Client: My target is NADH-quinone oxidoreductase subunit C from Chloroflexota: MTTVTSGSALAQAIQGSFPTAVTEVYSTAVVLDASAIVGVCGYLKDAPDLAFDYLADLTAVDYIDYFEVVYQLLSMGRNASATLKVRCQGRKALAVPSVTGVWHAANFLEREVYDLFGIDFPGHPDLRRIMLFEGFPGHPLRKDFLEFDHRTIAAAAQERE

My starting design is a 68-residue minibinder: MKLTRKELVKIKRKLLIILFKLIKIAEKLAKKNPNSEEYYKVLKKIYKVAKKITKLIKKITKFPLQID

Computed backbone of the complex, before any changes:
Amino acid sequence: MTTVTSGSALAQAIQGSFPTAVTEVYSTAVVLDASAIVGVCGYLKDAPDLAFDYLADLTAVDYIDYFEVVYQLLSMGRNASATLKVRCQGRKALAVPSVTGVWHAANFLEREVYDLFGIDFPGHPDLRRIMLFEGFPGHPLRKDFLEFDHRTIAAAAQERE
Amino acid sequence: MKLTRKELVKIKRKLLIILFKLIKIAEKLAKKNPNSEEYYKVLKKIYKVAKKITKLIKKITKFPLQID
């Protein structure tokens, strides 16, 4: 049975070395400042008592006012899990530093999020679309892709003129 | 409901396959005429599938991860 690392335990583990990194604490997750994500992830991976050596999932959620990038980590040796979150305010110029330098598994996961949500990952060695084609109109997992349908109707009407 | 994280992930993967197939159809239609009615109908299908995927991602991210 996997031990879920509580948000408070995660915050305690992180705050000693990164005193300003944790911005919110939830029961099973912490929210980190984006500037701290690479350093914290490296620490969580390499510290012997933490040893989060496996990135099991990396995805995003569109909460309209902000996007939340979610990292689900495993320590295979300790049979433990942890959840990290980074929030990007607004809907433009979204960027979270790449963690491909920490776990190789981040490579395709970050490309998927980039493609489907339009979140940039500075430091990624080859950040480009993996699913969508050149000229595809927007990012299909964003909530404002709904408003694309309205603009599609308007574009069709404009063409008739 | 009663669906486990593993079951939600499995459903999400199936929907991603459908999304990818729809994107391939959209690419073909866009090359032909990006203002065609057929292209916009496929974009609407993509929207509906993507909306389901987004809801699943939100649910999955609230579940603690288990190795088993």
């Amino acid at each position: 049975m996997t031990t879920v690392t509580s948000g408070s335990a995660l915050a305690q583990a992180i705050q000693g070395s990164f005193p300003t990194a944790v911005t919110e604490v939830y029961s099973t997750a912490v929210v980190l400042d984006a500037s701290a994500i690479v350093g914290v992830c490296g620490y969580l991976k390499d510290a012997p008592d933490l040893a989060f050596d496996y990135l099991a999932d990396l995805t995003a959620v569109d909460y309209i006012d902000y996007f939340e990038v979610v990292y689900q980590l495993l320590s295979m040796g300790r049979n433990a899990s942890a959840t990290l979150k980074v929030r990007c305010q607004g809907r433009k110029a979204l960027a979270v530093p790449s963690v491909t330098g920490v776990w190789h598994a981040a490579n395709f996961l970050e490309r998927e999020v980039y493609d489907l949500f339009g979140i940039d990952f500075p430091g990624h060695p080859d950040l480009r679309r993996i699913m969508l084609f050149e000229g595809f109109p927007g990012h299909p997992l964003r909530k404002d892709f709904l408003e694309f349908d309205h603009r599609t109707i308007a574009a069709a009407a404009q063409e008739r003129e | 409901m009663k669906l486990t994280r593993k079951e939600l992930v499995k459903i999400k993967r199936k929907l991603l396959i459908i999304l990818f197939k729809l994107i391939k159809i959209a690419e073909k239609l866009a090359k032909k005429n990006p203002n065609s009615e057929e292209y916009y109908k496929v974009l609407k299908k993509i929207y509906k599938v993507a909306k389901k995927i987004t809801k699943l991602i939100k649910k999955i991210t609230k579940f603690p991860l288990q190795i088993d």

Where does it sit?

Consultant: Its two helices cover a hydrophobic stretch of the target, including Met131, Phe133, Phe136, Leu141, Phe145 and Leu146, and reach the strand carrying Asp57 and Thr59. Its tail lies along target Thr2, Gln72, Leu74 and Ser81. These structures, and whether each change helps or hurts binding, are computed predictions that no measurement has confirmed.

Client: Take the binder mutant p.Lys44His with p.Ile67Asn. Lys44 grazes target Asp149, while Ile67, in the tail, rests against target Leu74, Met76 and Asn79.

Consultant: It is predicted to bind worse, so the parent sequence, meaning the best design so far, stays. His44 has no stable partner. Asn67 keeps a backbone hydrogen bond to target Thr2 but loses the packing, suggesting that this patch prefers a hydrophobic side chain.

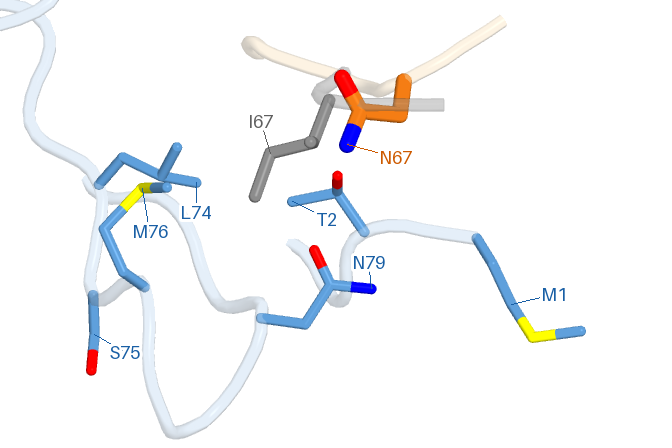
Binder p.Ile67Asn near target Thr2, Leu74, Met76 and Asn79, with the old side chain gray, the new one orange and target residues blue. These views use one predicted model apiece and draw its polar contacts as dashes; some don't hold up in repeat predictions, and the text doesn't count them.

Client: What about p.Arg5Lys with p.Ile46Met? Arg5, in the first helix, forms a salt bridge with target Asp57 and a hydrogen bond with Gln72. Ile46, in the second, touches target Phe136 and Phe145.

Consultant: Predicted binding is about the same, and neither substitution is kept. Lys5 retains only target Gln72, and Met46 only Phe145. New contacts elsewhere on the second helix may offset the losses.

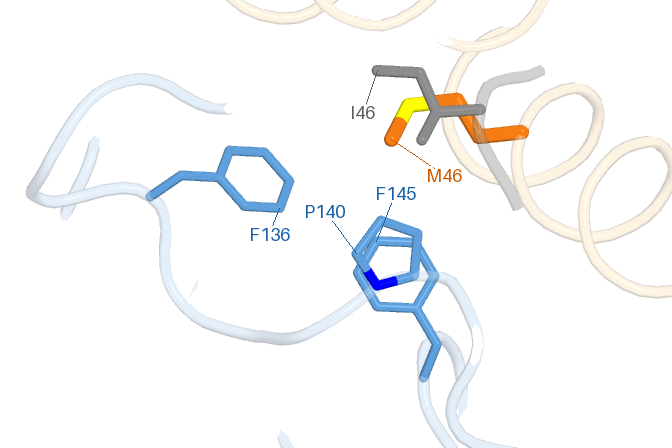
Binder p.Ile46Met beside target Phe136, Pro140 and Phe145.

Client: And p.Leu16Met with p.Ile53Thr? Leu16 just reaches target Glu112 and Leu116, and Ile53 sits against target Leu141.

Consultant: The modelled interface deteriorates. Met16 settles against target Leu116, but Thr53 hardly reaches Leu141, and several contacts with target Phe133 disappear. The smaller, polar threonine is probably a poor partner for leucine.

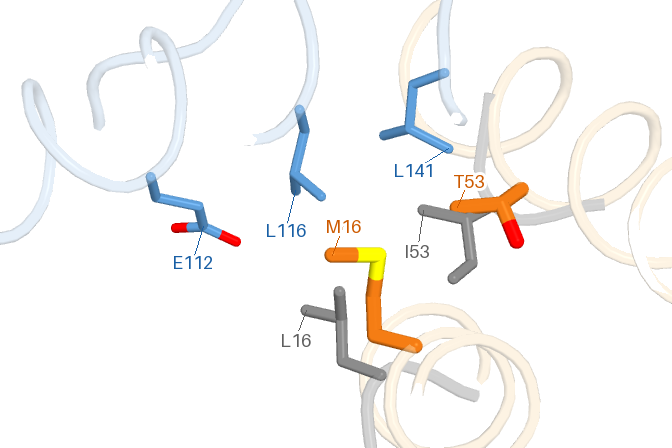
Binder p.Leu16Met and p.Ile53Thr with target Glu112, Leu116 and Leu141.

Client: How does p.Arg5Trp with p.Leu43Met fare? Arg5 has its bonds to target Asp57 and Gln72, and Leu43 touches target Phe136 and Pro137.

Consultant: It is predicted to bind better and becomes the parent sequence. Trp5 lies across target Ala56, Asp57 and Gln72, still hydrogen bonding to Gln72. Met43 reaches target Phe136, Phe145, His150 and Ile153. Binder Lys12 now forms the salt bridge to Asp57, and binder Arg13 pairs with target Glu112. Broader packing with Asp57 still paired may explain the gain, though neither substitution can be credited alone.

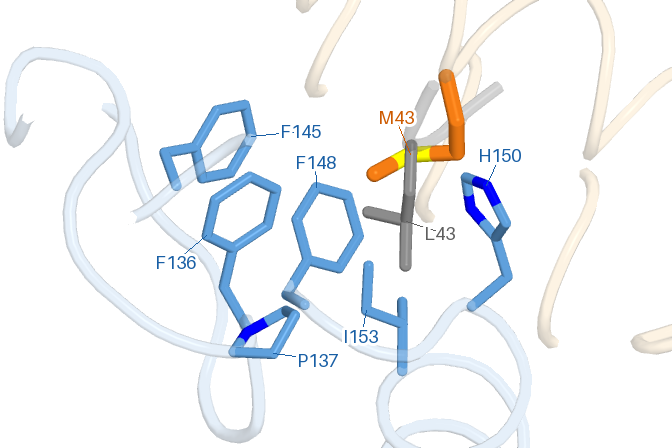
Binder p.Leu43Met among target Phe136, Pro137, Phe145, His150 and Ile153.

Client: Consider p.Tyr47Lys with p.Thr54Met, both on the second helix. Tyr47 contacts target Leu146, and Thr54 brushes target Leu141.

Consultant: The modelled interface improves, and both join the parent sequence. Lys47 runs along target Phe145, Leu146 and His150 and hydrogen bonds to the backbone of Phe148. Met54 meets target Leu141, Arg142, Lys143 and Leu146. Long, flexible side chains seem to suit this surface, with lysine offering both a hydrocarbon stem and a polar tip.

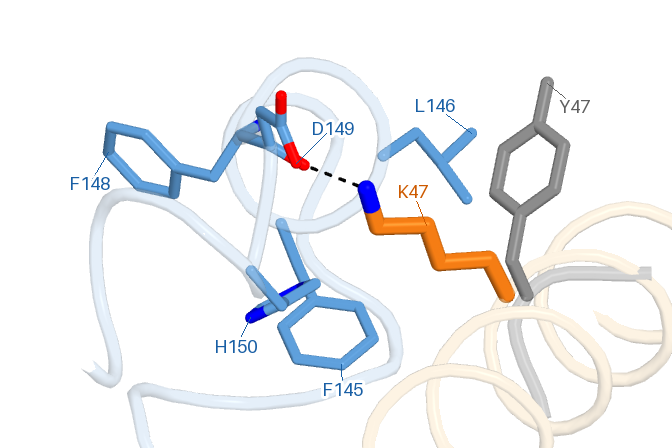
Binder p.Tyr47Lys beside target Phe145, Leu146, Phe148 and His150.

Client: What happens with p.Trp5Asn and p.Lys12His? Trp5 covers target Ala56, Asp57 and Gln72, and Lys12 pairs with that aspartate.

Consultant: The predicted effect is strongly negative. Asn5 makes no lasting contact, and His12 only skims target Thr59. Losing the ring's packing and the salt bridge together probably loosens this end of the interface.

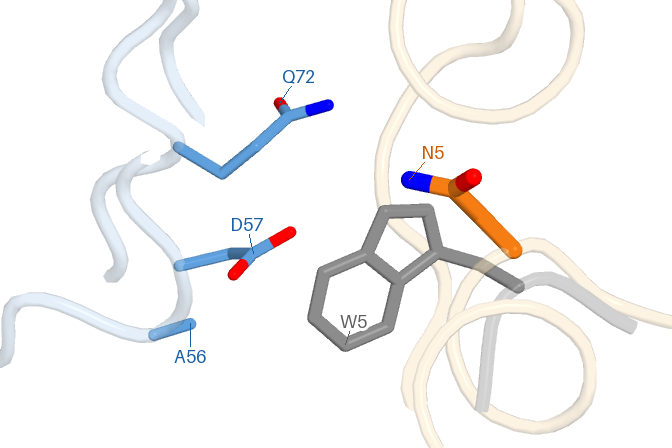
Binder p.Trp5Asn facing target Ala56, Asp57 and Gln72.

Client: In the tail, what about p.Leu65Ser with p.Ile67Lys? Leu65 touches target Gln72 and Ser81, and Ile67 hydrogen bonds through its backbone to target Thr2.

Consultant: This pair is expected to hurt. Ser65 makes a backbone hydrogen bond to target Thr28 instead, Lys67 has no stable partner, and binder Phe63 loses its bond to target Gln72. The tail likely needs nonpolar side chains to keep its backbone seated.

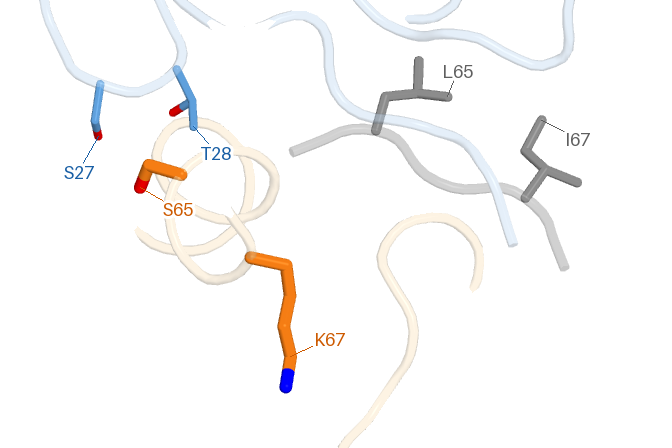
Binder p.Leu65Ser and p.Ile67Lys near target Ser27 and Thr28, with the old binder overlaid on the new pose.

Client: And p.Pro34Lys with p.Ile57Tyr? Pro34, between the helices, has no regular contact, while Ile57 rests on target Thr59.

Consultant: The mutant is predicted to bind worse. Lys34 stays free, and Tyr57 adds target Phe117 and Leu141 to Thr59. The contacts don't explain the decline, although tyrosine may be too bulky here.

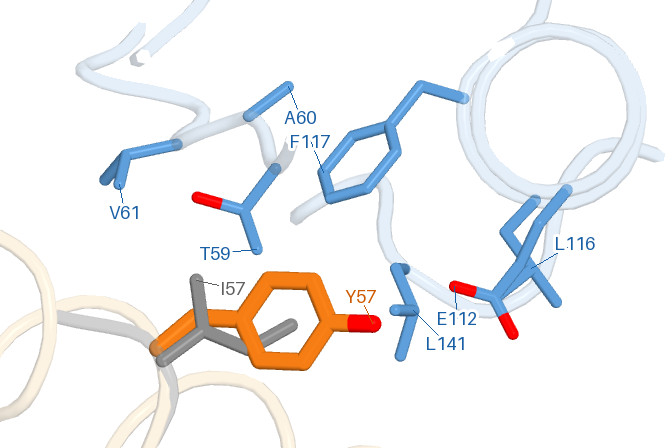
Binder p.Ile57Tyr among target Thr59, Phe117 and Leu141.

Client: How about p.Ala50Met with p.Met54Ile? Ala50 lightly touches target Pro140 and Leu141, and Met54 spans target Leu141 to Lys143, plus Leu146.

Consultant: The modelled interface deteriorates sharply. Met50 contacts target Pro140, Phe145 and Leu146, but Ile54 lacks Arg142 and Lys143, and the first helix loses contacts with target Met131 and Phe133. Extra bulk at binder position 50 may wedge that helix away.

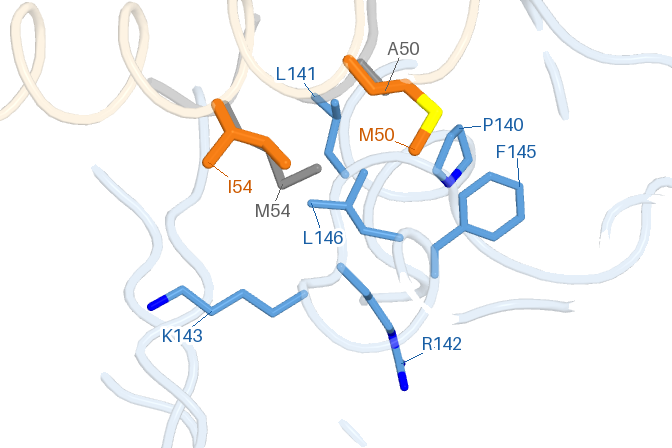
Binder p.Ala50Met and p.Met54Ile with target Pro140, Leu141, Lys143, Phe145 and Leu146.

Client: What of p.Ala26Phe with p.Met43Ser? Ala26 touches target Phe133, and Met43 lies among target Phe136, Pro137, Phe145 and His150.

Consultant: The predicted effect is negative. Phe26 meets target Phe148, His150 and Ile153, Ser43 scarcely reaches His150, and binder Ile23 leaves target Met131 and Phe133. The new ring apparently cannot make up for the lost packing.

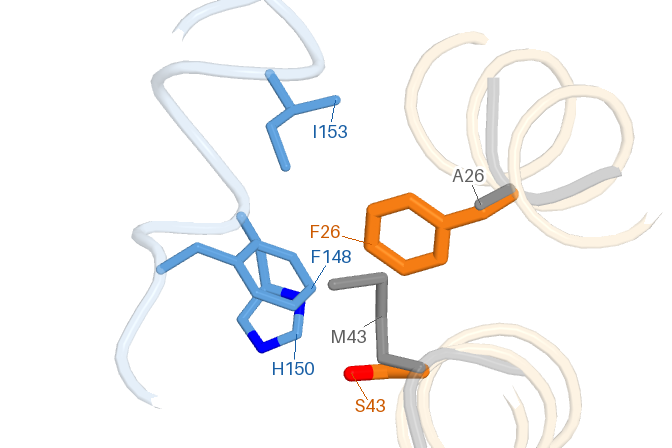
Binder p.Ala26Phe and p.Met43Ser near target Phe148, His150 and Ile153, with the old binder overlaid on the new pose.

Client: Take p.Ile46Leu with p.Lys58Glu. Ile46 contacts target Phe136 and Phe145. Lys58 touches target Tyr63, close to the like charge of target Lys143.

Consultant: The predicted effect is neutral, so the parent sequence stands. Glu58 touches target Val61 and forms a salt bridge with Lys143, while Leu46 loses target Phe145. These may cancel, or the bridge may be worth little in competition with water.

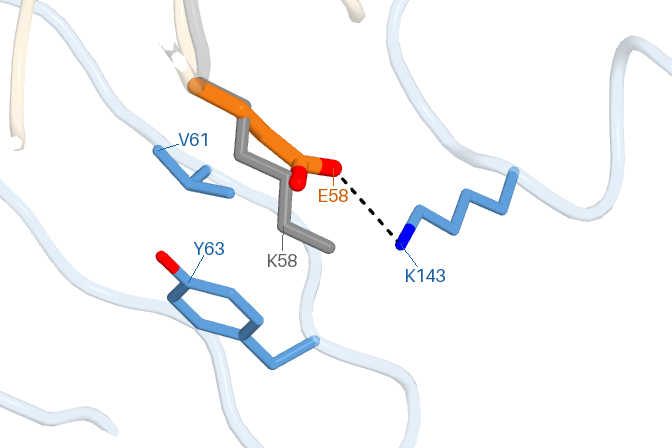
Binder p.Lys58Glu beside target Val61, Tyr63 and Lys143.

Client: And p.Phe20Ala with p.Leu65Pro? Phe20 touches target Met131. Leu65 contacts target Gln72 and Ser81, with a backbone hydrogen bond to the serine.

Consultant: The pair is expected to help, and both enter the parent sequence. Ala20 still touches Met131, so the ring seems dispensable. Pro65 gives up the hydrogen bond but fits against target Gln72, Leu74 and Ser81, and binder Ile67 regains target Met76 and Asn79. Proline may stiffen the tail in a suitable shape, though its share is not isolated.

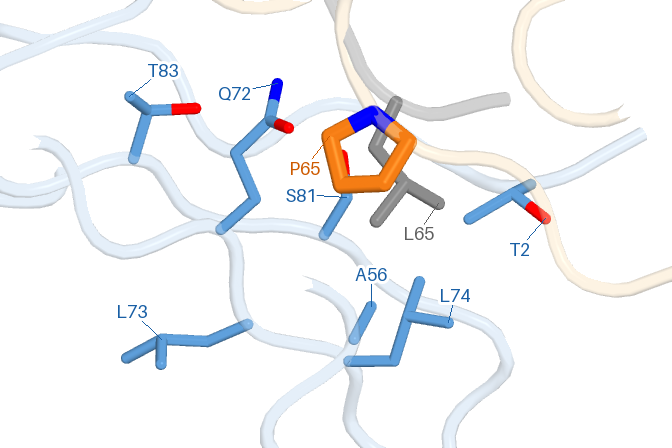
Binder p.Leu65Pro against target Gln72, Leu74 and Ser81.

Client: What about p.Ile57Leu with p.Gln66Glu? Ile57 rests on target Thr59, and Gln66 hydrogen bonds to the backbone of target Thr2.

Consultant: Predicted binding hardly changes, and neither is adopted. Leu57 adds target Phe117, while Glu66 loses the bond and only grazes target Thr2 and Leu74. The gain and loss plausibly balance.

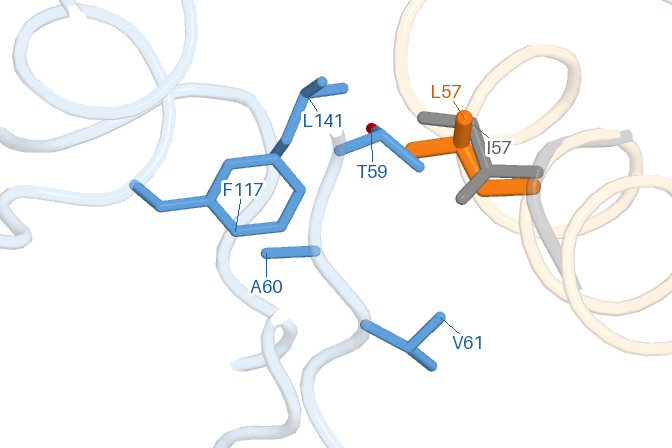
Binder p.Ile57Leu near target Thr59, Phe117 and Leu141.

Client: How does p.Leu19Phe with p.Lys58Met do? Leu19 touches target Met131, and Lys58 lies on target Val61 and Tyr63, near Lys143.

Consultant: It is predicted to bind worse. Met58 keeps the packing without the repulsion, and Phe19 adds target Pro140. However, binder Ile23 loses target Met131, and binder Glu37 loses its salt bridge to target Arg151. The larger ring may displace its neighbors.

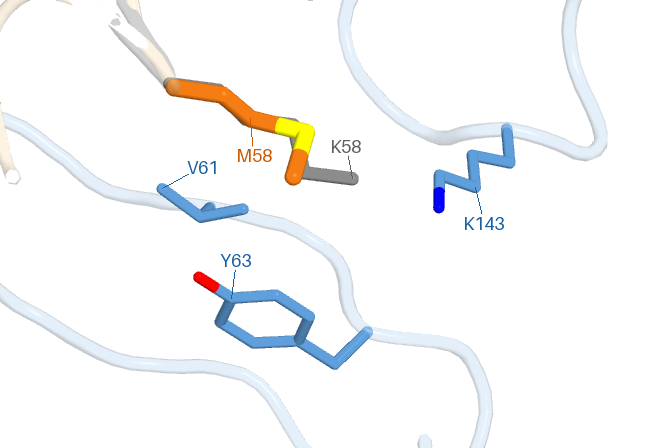
Binder p.Lys58Met with target Val61, Tyr63 and Lys143.

Client: Consider p.Ile25Lys with p.Tyr40Phe. Ile25 has no consistent contact, and Tyr40 skims target His150 and Arg151.

Consultant: The modelled interface holds level, and the parent sequence stays. Lys25 also lacks a partner. Phe40 sits more firmly on those two target residues, which seems to add little.

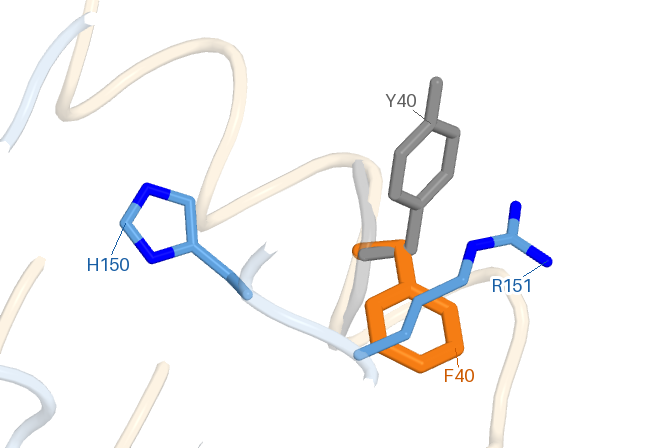
Binder p.Tyr40Phe beside target His150 and Arg151.

Client: And p.Ile53Val with p.Lys58Ser? Ile53 touches target Leu141, and Lys58 target Val61 and Tyr63.

Consultant: They are expected neither to help nor to hurt, and are not kept. Val53 retains Leu141, whereas Ser58 loses both packing and repulsion. This suggests that Lys58 contributes little overall.

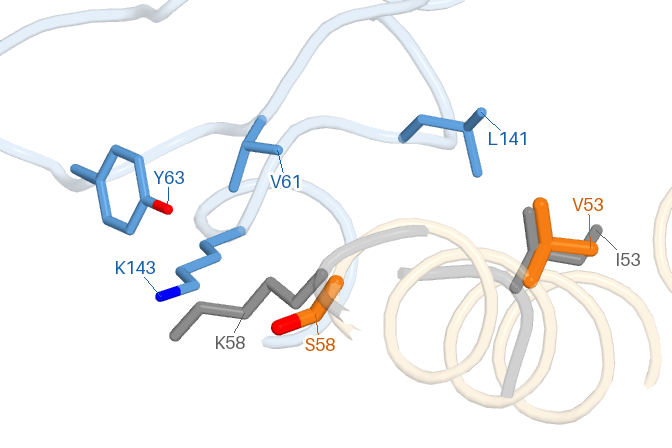
Binder p.Ile53Val and p.Lys58Ser with target Val61, Tyr63, Leu141 and Lys143.

Client: What about p.Glu27Thr with p.Gln66Asp? Glu27 lies against target Phe133, and Gln66 bonds to the backbone of target Thr2.

Consultant: The predicted effect is negative. Asp66 hydrogen bonds to Thr2, but Thr27 only brushes Phe133, and binder Leu19, Ala20 and Ile23 all leave target Met131. A shifted first helix is a plausible cause.

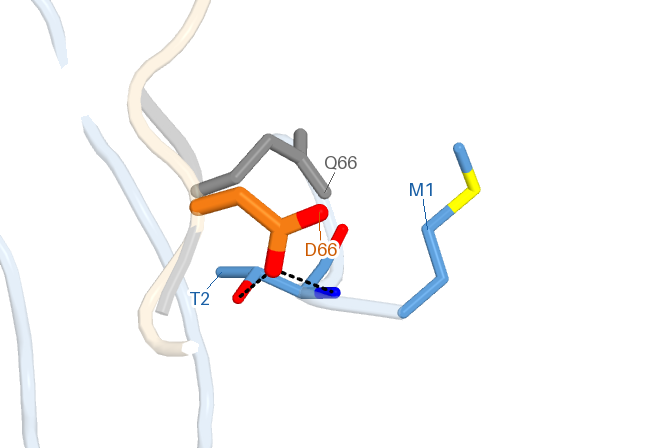
Binder p.Gln66Asp near target Met1 and Thr2.

Client: Which design comes out best overall?

Consultant: The one carrying p.Arg5Trp, p.Phe20Ala, p.Leu43Met, p.Tyr47Lys, p.Thr54Met and p.Leu65Pro. It is predicted to bind far better than the start, with a confidently modelled interface: MKLTWKELVKIKRKLLIILAKLIKIAEKLAKKNPNSEEYYKVMKKIKKVAKKIMKLIKKITKFPPQID

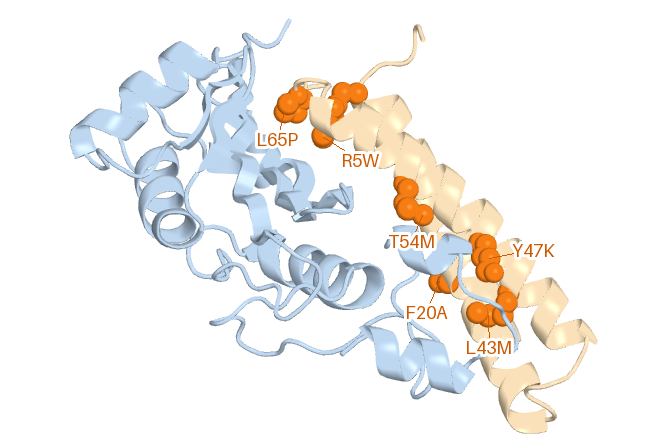
The whole final complex, with the target pale blue, the binder pale orange and side chains that differ from the start as orange spheres.

Client: So what does this target want from a binder?

Consultant: The substitutions come in pairs, so individual preferences are inferences. On the binder's first helix, the predictions favor a broad aromatic, Trp5, over target Ala56, Asp57 and Gln72, with positive Lys12 and Arg13 facing target Asp57 and Glu112. Binder Leu19, Ala20, Ile23, Ala26 and Glu27 should stay seated on the target's Met131 and Phe133 patch.

On the second helix, they favor long, flexible Met43, Lys47 and Met54 across target Phe136, Leu141, Phe145 and Leu146, with moderate aliphatic side chains at binder positions 53 and 57. In the tail, they favor rigid Pro65 and hydrophobic Ile67 around target Leu74. Charge at binder position 58 seems to matter little.

They disfavor short polar residues at binder positions 5, 43, 53 and 65, polar or charged ones at 67, and added bulk at 19, 26, 50 and 57, even where it creates new contacts.